# Side-chain replacements in a minibinder against a Maritimibacter STAS domain

The target, a STAS domain-containing protein from Maritimibacter: MIDHTYLRDFGVHHLRVRDPFSLDEFRALLSGGAPFDDVDIPPLKTIIIDLRGVDLSGLTDAEMRRHAMFKSTVDKSITNVNCAYLVDSVEAQAKVRLALVYSALSDVTSEAKTLVSERPDEVESWVSGLMPETPPGLLDQLEALKDGSARKQV

The starting binder, a 79-residue minibinder: GPIAKAIGLLETLVERGATKEEKDELYAAIGKLPIKKDNAYKLLFQYVEDKLKIAGKSKKAIQDVINEMYELADEIVNS

Predicted structure:
Amino acid sequence: MIDHTYLRDFGVHHLRVRDPFSLDEFRALLSGGAPFDDVDIPPLKTIIIDLRGVDLSGLTDAEMRRHAMFKSTVDKSITNVNCAYLVDSVEAQAKVRLALVYSALSDVTSEAKTLVSERPDEVESWVSGLMPETPPGLLDQLEALKDGSARKQV
Amino acid sequence: GPIAKAIGLLETLVERGATKEEKDELYAAIGKLPIKKDNAYKLLFQYVEDKLKIAGKSKKAIQDVINEMYELADEIVNS
């Protein structure tokens, strides 16, 4: 299950993934499906995929290869986005990095940047490096979004 | 295919360690992959580092493996 929040003050899309994990939902997004409404939500440029606490046991090597092959068929304007993967264990970090190896080796051309990290503060710093005029407070939003909703900015 | 072979050899290395012959085969297989982006090599080495951490290896043992991979592969950009 994927909950989408656009963090307008930071110019980033936040995708909160919850169990059960499914690459089918990601493939649906890449095919131009929901949850992105057509009202005033900007196109994907920078995205945080929040995988904290998600059981990734279903992300097998076969699923990783299938997903990489699928991505190679998708319009590059959709797949060429800066993406941070926020995880909460070294096991999850390793799985995501292996999935990204399969994507990199499947002839997907991309100039977009990628981060995999267990640390929300590292994700905040990475976003600030991509968009230097980003205001402070993204870390607070990531803490709120772990188990809840985005906090209103004062 | 060649991608699956390289990943399988990496998993063998992490799971039980590898003989010199298996390491040589791994690095030759990595060097033959059609990898044109430096980030794919970085992701592979980061993956190996993570798996060694999961296996409980010391920081020194992990660094020794990573240094050996760089020395043996010789396919890293800018050689």

The site is largely helical, running from target V90 to L105. Hydrophobic residues, including A94, L98 and V101, lie beside polar Q93 and positively charged R97, and a loop carrying D107 follows. The binder presents mainly its helix 3, with I3 and I7 reaching in from helix 1. All structures and binding outcomes here are computer predictions, not measurements.

Each step makes a pair of replacements in the working design, the best so far, and is compared with it.

1. The binder bearing Q46S and I54N is predicted to fall far short of the starting design. In that design, Q46 lies against target R97, and I54 against target V90 and E91, both from helix 3. The variant cannot be placed reliably, but a shorter side chain at 46 and a polar one at 54 plausibly give up that packing.

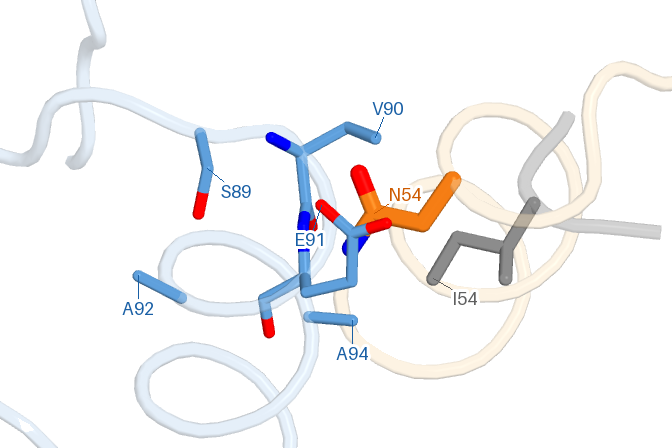
I54N near target V90 and E91, with the variant laid onto the earlier pose, the old side chain gray, the new one orange and target residues blue. Throughout, dashed lines are the polar contacts of just the one model drawn; the description keeps to bonds found in a majority of the models.

2. Consider I35L and A40K, both in helix 3. Predicted affinity is about the same. L35 loses the isoleucine's contact with target L105. K40, however, packs against target A104 and hydrogen-bonds to its backbone, where alanine only grazed the surface. The loss and gain may cancel, and neither replacement is kept.

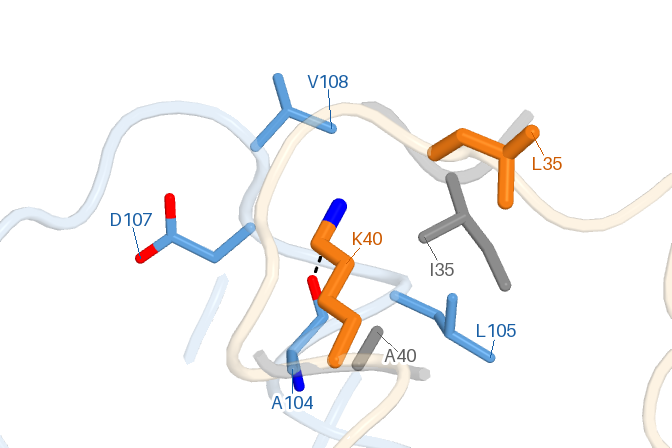
A40K and I35L beside target A104, L105 and D107.

3. The I7L and Y47V variant shows reduced binding in the model. Binder I7 had rested on target L98 and Y102, and Y47 on A94 and L98. The new pose is uncertain, though valine may simply be too short to cover the hydrophobic patch beneath the tyrosine ring.

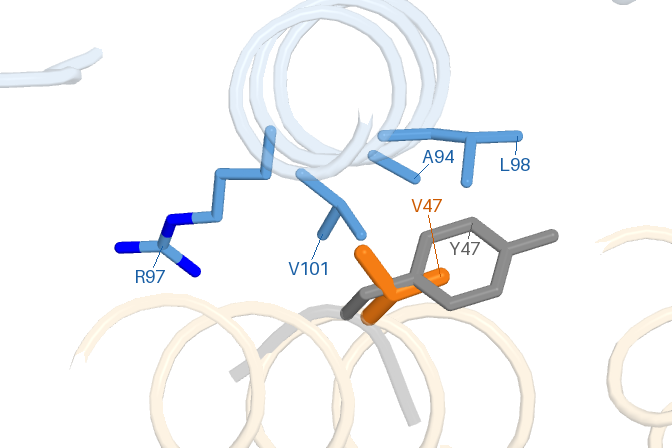
Y47V facing target A94, R97, L98 and V101.

4. The binder bearing D38R and K53I is predicted to outperform the working design. Both sit in helix 3, but position 38 makes no lasting target contact before or after. I53 meets target V90 as the lysine did, and a fully hydrophobic side chain should suit that valine better, although the charge reversal at 38 could also contribute. Both replacements are carried forward.

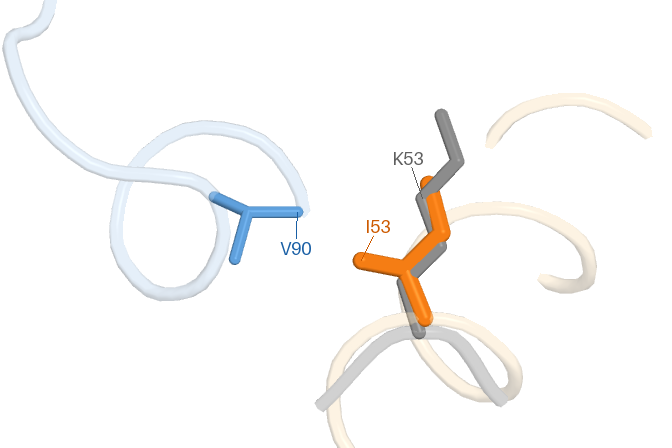
K53I against target V90.

5. Consider Y47S and D50R. Predicted affinity is sharply lowered, and no dependable pose emerges. Binder D50 had nestled among target V90, Q93, A94 and R97, with a hydrogen bond to Q93 and a salt bridge to R97. Arginine would bring like charges together there, while serine at 47 would uncover target L98. Either could be costly.

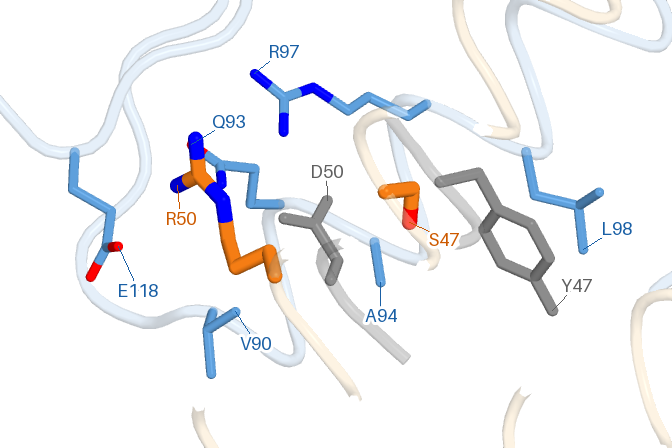
D50R and Y47S near target Q93, A94, R97 and L98, with the variant laid onto the earlier pose.

6. The L43Y and K57D variant shows greatly improved predicted binding and becomes the working design. In helix 3, L43 touched target L100, whereas the broader tyrosine covers both L100 and V101. Loop position 57 has no persistent contact with either side chain. The pose also shifts: binder I3 leaves target Y102 and L105, I35 reaches S110 and E111, and K36 meets L105. Better hydrophobic coverage is a reasonable explanation, but it cannot be separated from the shift or the charge change.

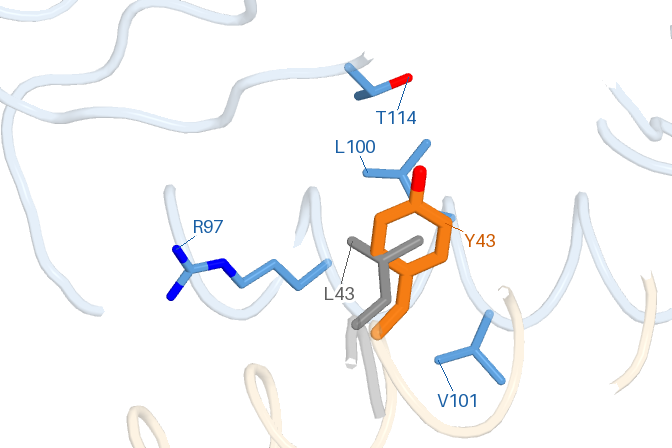
L43Y beside target L100 and V101.

7. The binder bearing K36Q and L72Q is predicted to perform like the working design, which is retained. At 36, a salt bridge to target D107 becomes a hydrogen bond, and the L105 contact goes. In helix 4, position 72 trades packing on target L98 for packing and a hydrogen bond with Y102. Each glutamine finds a polar partner, perhaps repaying what is lost.

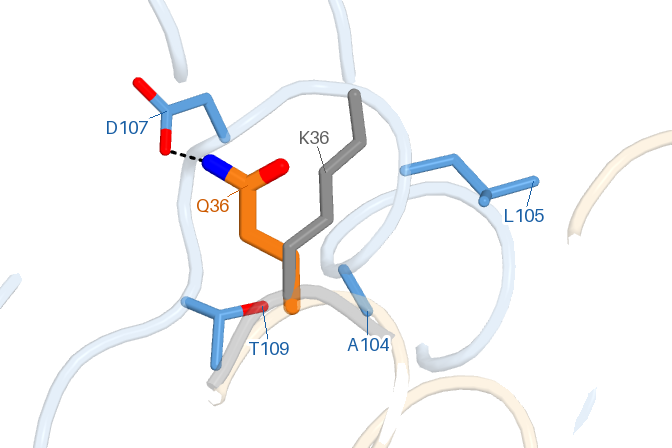
K36Q near target L105 and D107.

8. Consider D50Q and E75W. Computed affinity drops steeply. Q50 still touches target Q93 and A94, but loses the R97 salt bridge and the hydrogen bonds to Q93 and the A94 backbone. In helix 4, W75 adds packing on target Y102 while giving up a salt bridge to R65. Binder K36 and I53 also lose contact with D107 and V90, respectively. The extra packing apparently cannot make up for these losses.

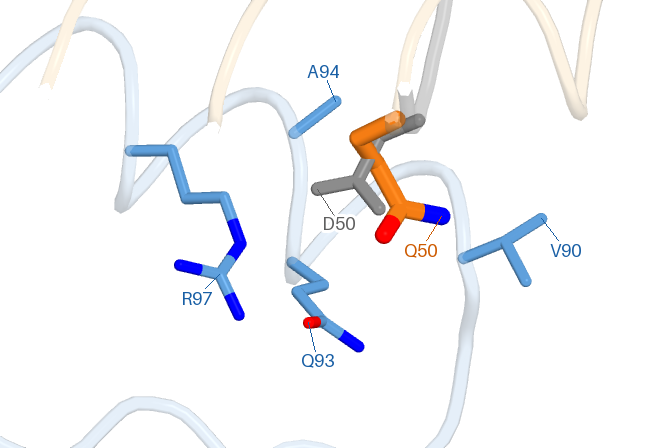
D50Q among target V90, Q93, A94 and R97.

9. The A40I and S79T variant shows weaker predicted binding. I40 presses on target A104 and L105, where alanine scarcely touched the target, and T79 at the binder's C terminus makes fuller contact with L105. Meanwhile, binder I35 leaves target S110. The added bulk may nudge the binder away from that loop.

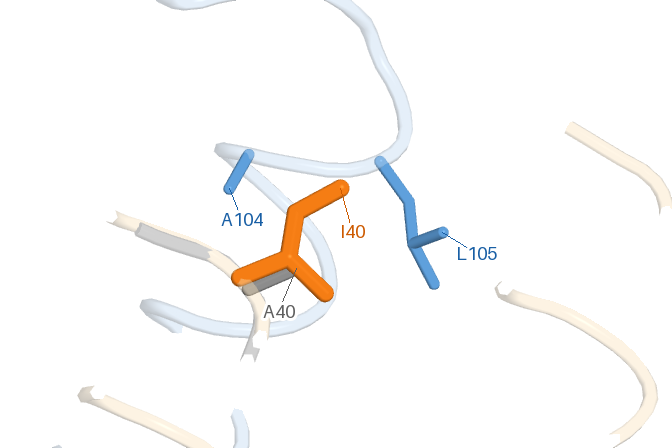
A40I against target A104 and L105.

10. The binder bearing A40T and I54V is predicted to underperform the working design. T40 also meets target A104 and L105, and neighbors again pull away: binder I35 from S110 and E111, and K36 from L105. The shorter V54 keeps target E91 but no longer reaches V90. Crowding at one end of helix 3 and thinner packing at the other could both matter.

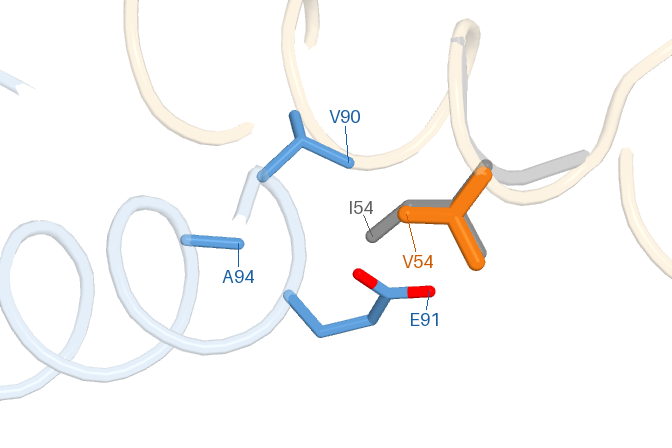
I54V near target V90, E91 and A94.

11. Consider Y47M and E75K. Predicted affinity is neither raised nor lowered, and the working design stands. M47 preserves the contacts with target A94 and L98 and adds R97, suggesting that a long hydrophobic side chain can substitute for the ring. K75 forfeits the R65 salt bridge and only brushes L105, while binder K51 and L72 gain packing on target A94 and Y102. That bridge looks dispensable here, which points toward D50Q in step 8, though the tryptophan remains a suspect.

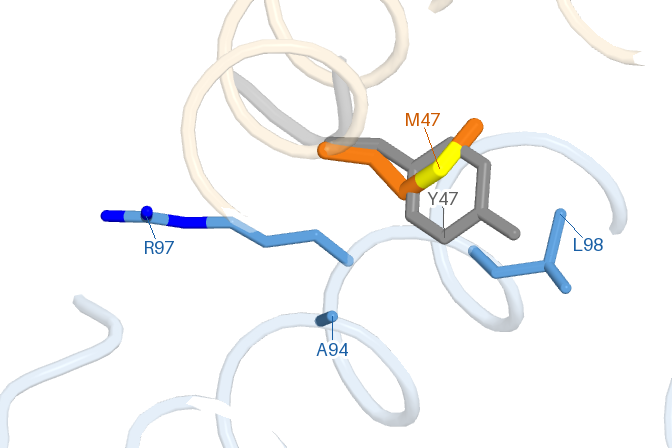
Y47M against target A94, R97 and L98.

12. The I35V and A40I variant shows reduced binding in the model. Binder I35 lay along target T109, S110 and E111, but valine just skims S110. I40 again packs against A104 and L105, and binder K36 loses its packing on D107. The recurrence of A40I in a poorer design suggests crowding, without isolating it.

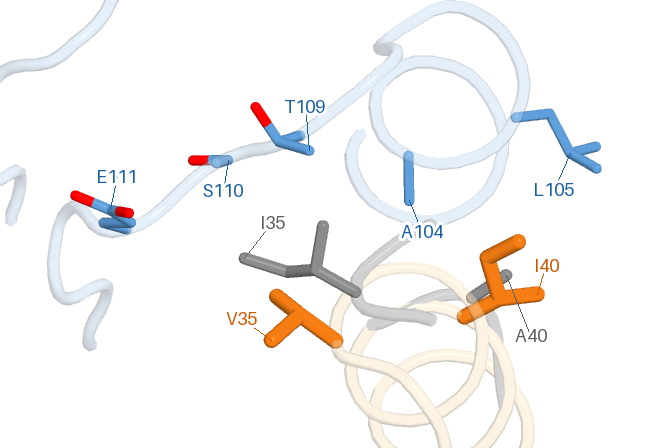
A40I and I35V near target A104, L105 and the T109 to E111 stretch.

13. The binder bearing K36M and A40E is predicted to do far worse than the working design. M36 touches target D107 but can offer it neither a charge nor a good hydrogen bond. E40 puts a carboxylate against nonpolar A104 and L105, probably at a cost in lost hydration. Binder I35 also withdraws from target S110 and E111.

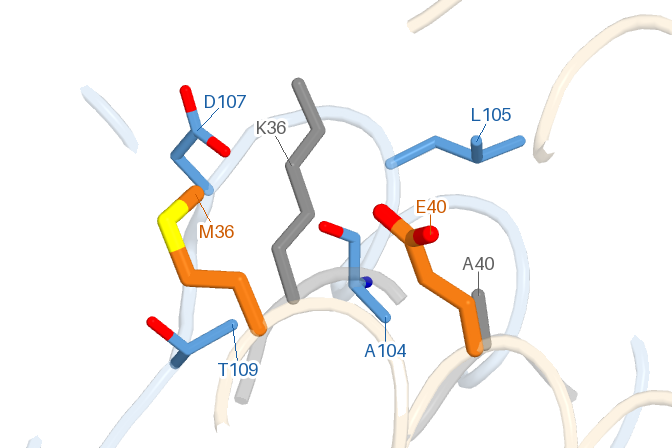
K36M and A40E beside target A104, L105 and D107.

14. Consider K36N and I76W. Predicted affinity is greatly lowered. Asparagine, shorter than the glutamine tolerated earlier, hardly reaches target D107, and the salt bridge is gone. In helix 4, W76 extends from target L105 to V101, while binder E75 loses L105, A40 gains it, and I35 leaves S110. The large ring may disturb the fit around L105.

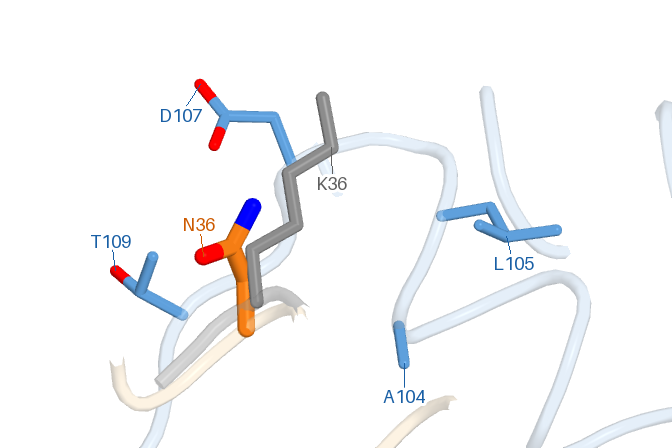
N36, from the K36N replacement, near target A104 and D107.

15. The I35T and Y41F variant shows improved predicted binding, and both replacements join the working design. The contacts do not explain this. T35 gives up most of the packing along target T109 to E111, helix 3 position 41 has no sustained target contact either way, and binder K36 loses its D107 salt bridge. Evidently neither that packing nor that bridge is essential in the model.

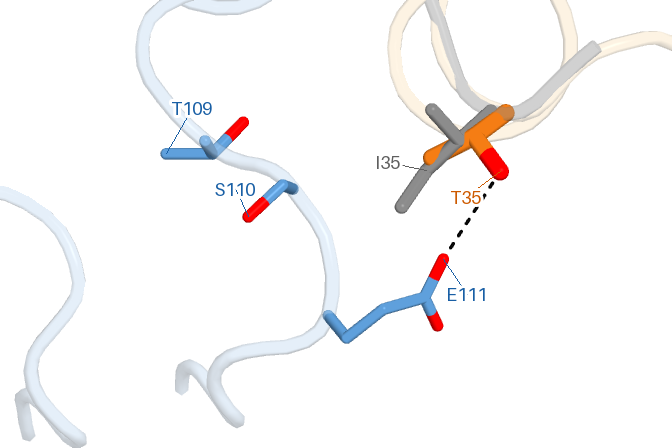
I35T near target T109, S110 and E111.

16. The binder bearing A40K and D50S is predicted to perform far below the working design, and it adopts a different pose. S50 lies against target A94 and L98, without the aspartate's links to Q93 and R97, and K40 finds no stable partner. Since A40K was tolerated in step 2, albeit in an earlier design, losing D50 is the likelier cause.

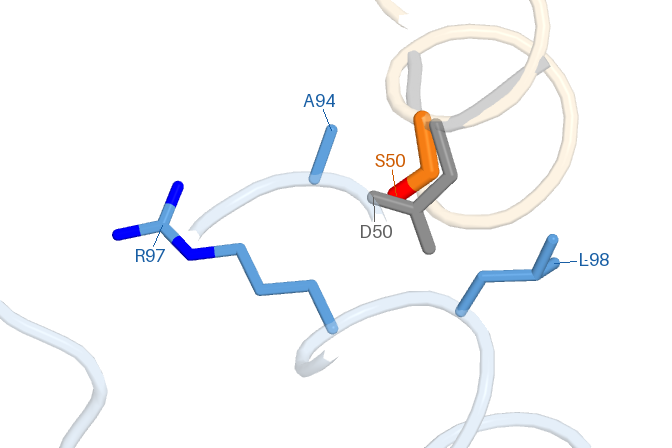
D50S near target A94, R97 and L98, with the old binder laid onto the new pose.

17. Consider G31A in helix 2 and K60E in helix 4. Predicted affinity is essentially unchanged, and neither is kept. These positions make no regular contact with the target before or after. Binder K36 regains its salt bridge to target D107 with no evident benefit.

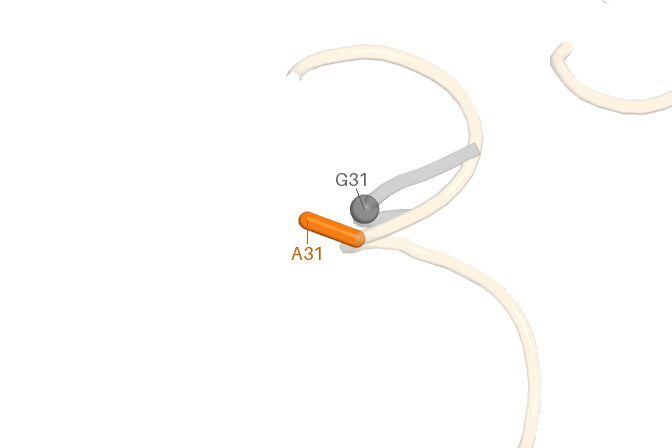
G31A, with no target residue close enough to be drawn.

The best design overall comes from step 15 and carries I35T, D38R, Y41F, L43Y, K53I and K57D. It is predicted to bind far better than the starting binder, with a confidently modelled interface.

Its sequence: GPIAKAIGLLETLVERGATKEEKDELYAAIGKLPTKKRNAFKYLFQYVEDKLIIAGDSKKAIQDVINEMYELADEIVNS

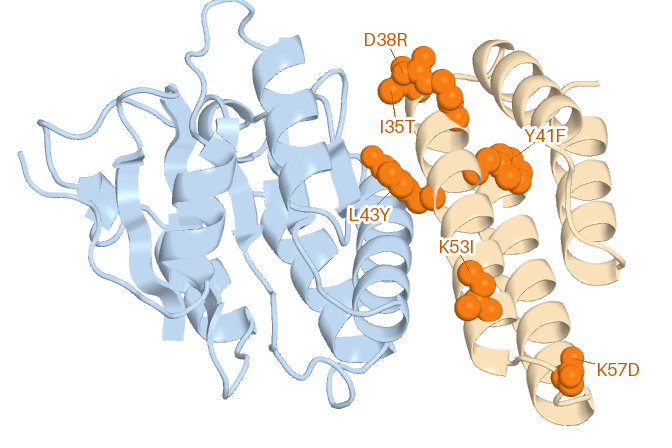
The final complex, with the target pale blue, the binder pale orange and side chains that differ from the start as orange spheres.

Because replacements came in pairs, preferences at single positions remain inferences. The predictions favor an interface carried by helix 3 and centered on aspartate at binder position 50, paired with target R97 and Q93. Every variant lacking it fares far worse. Around it, they favor substantial, largely hydrophobic side chains: tyrosine at 43 over target L100 and V101, tyrosine or methionine at 47 over A94 and L98, and isoleucines at 53 and 54 around V90. Binder Q46 lies against R97, while L72, E75 and I76 add contacts from helix 4 to target L98, R65 and L105.

Near target D107, the predictions favor a long polar side chain at binder position 36, lysine or glutamine, without requiring a salt bridge. Alanine is the safest choice at 40, and threonine suffices at 35. They argue against shortening 47 or 54, placing isoleucine, threonine or glutamate at 40, and introducing tryptophan at 75 or 76. Added bulk around target L105 repeatedly makes new contacts without improving predicted binding.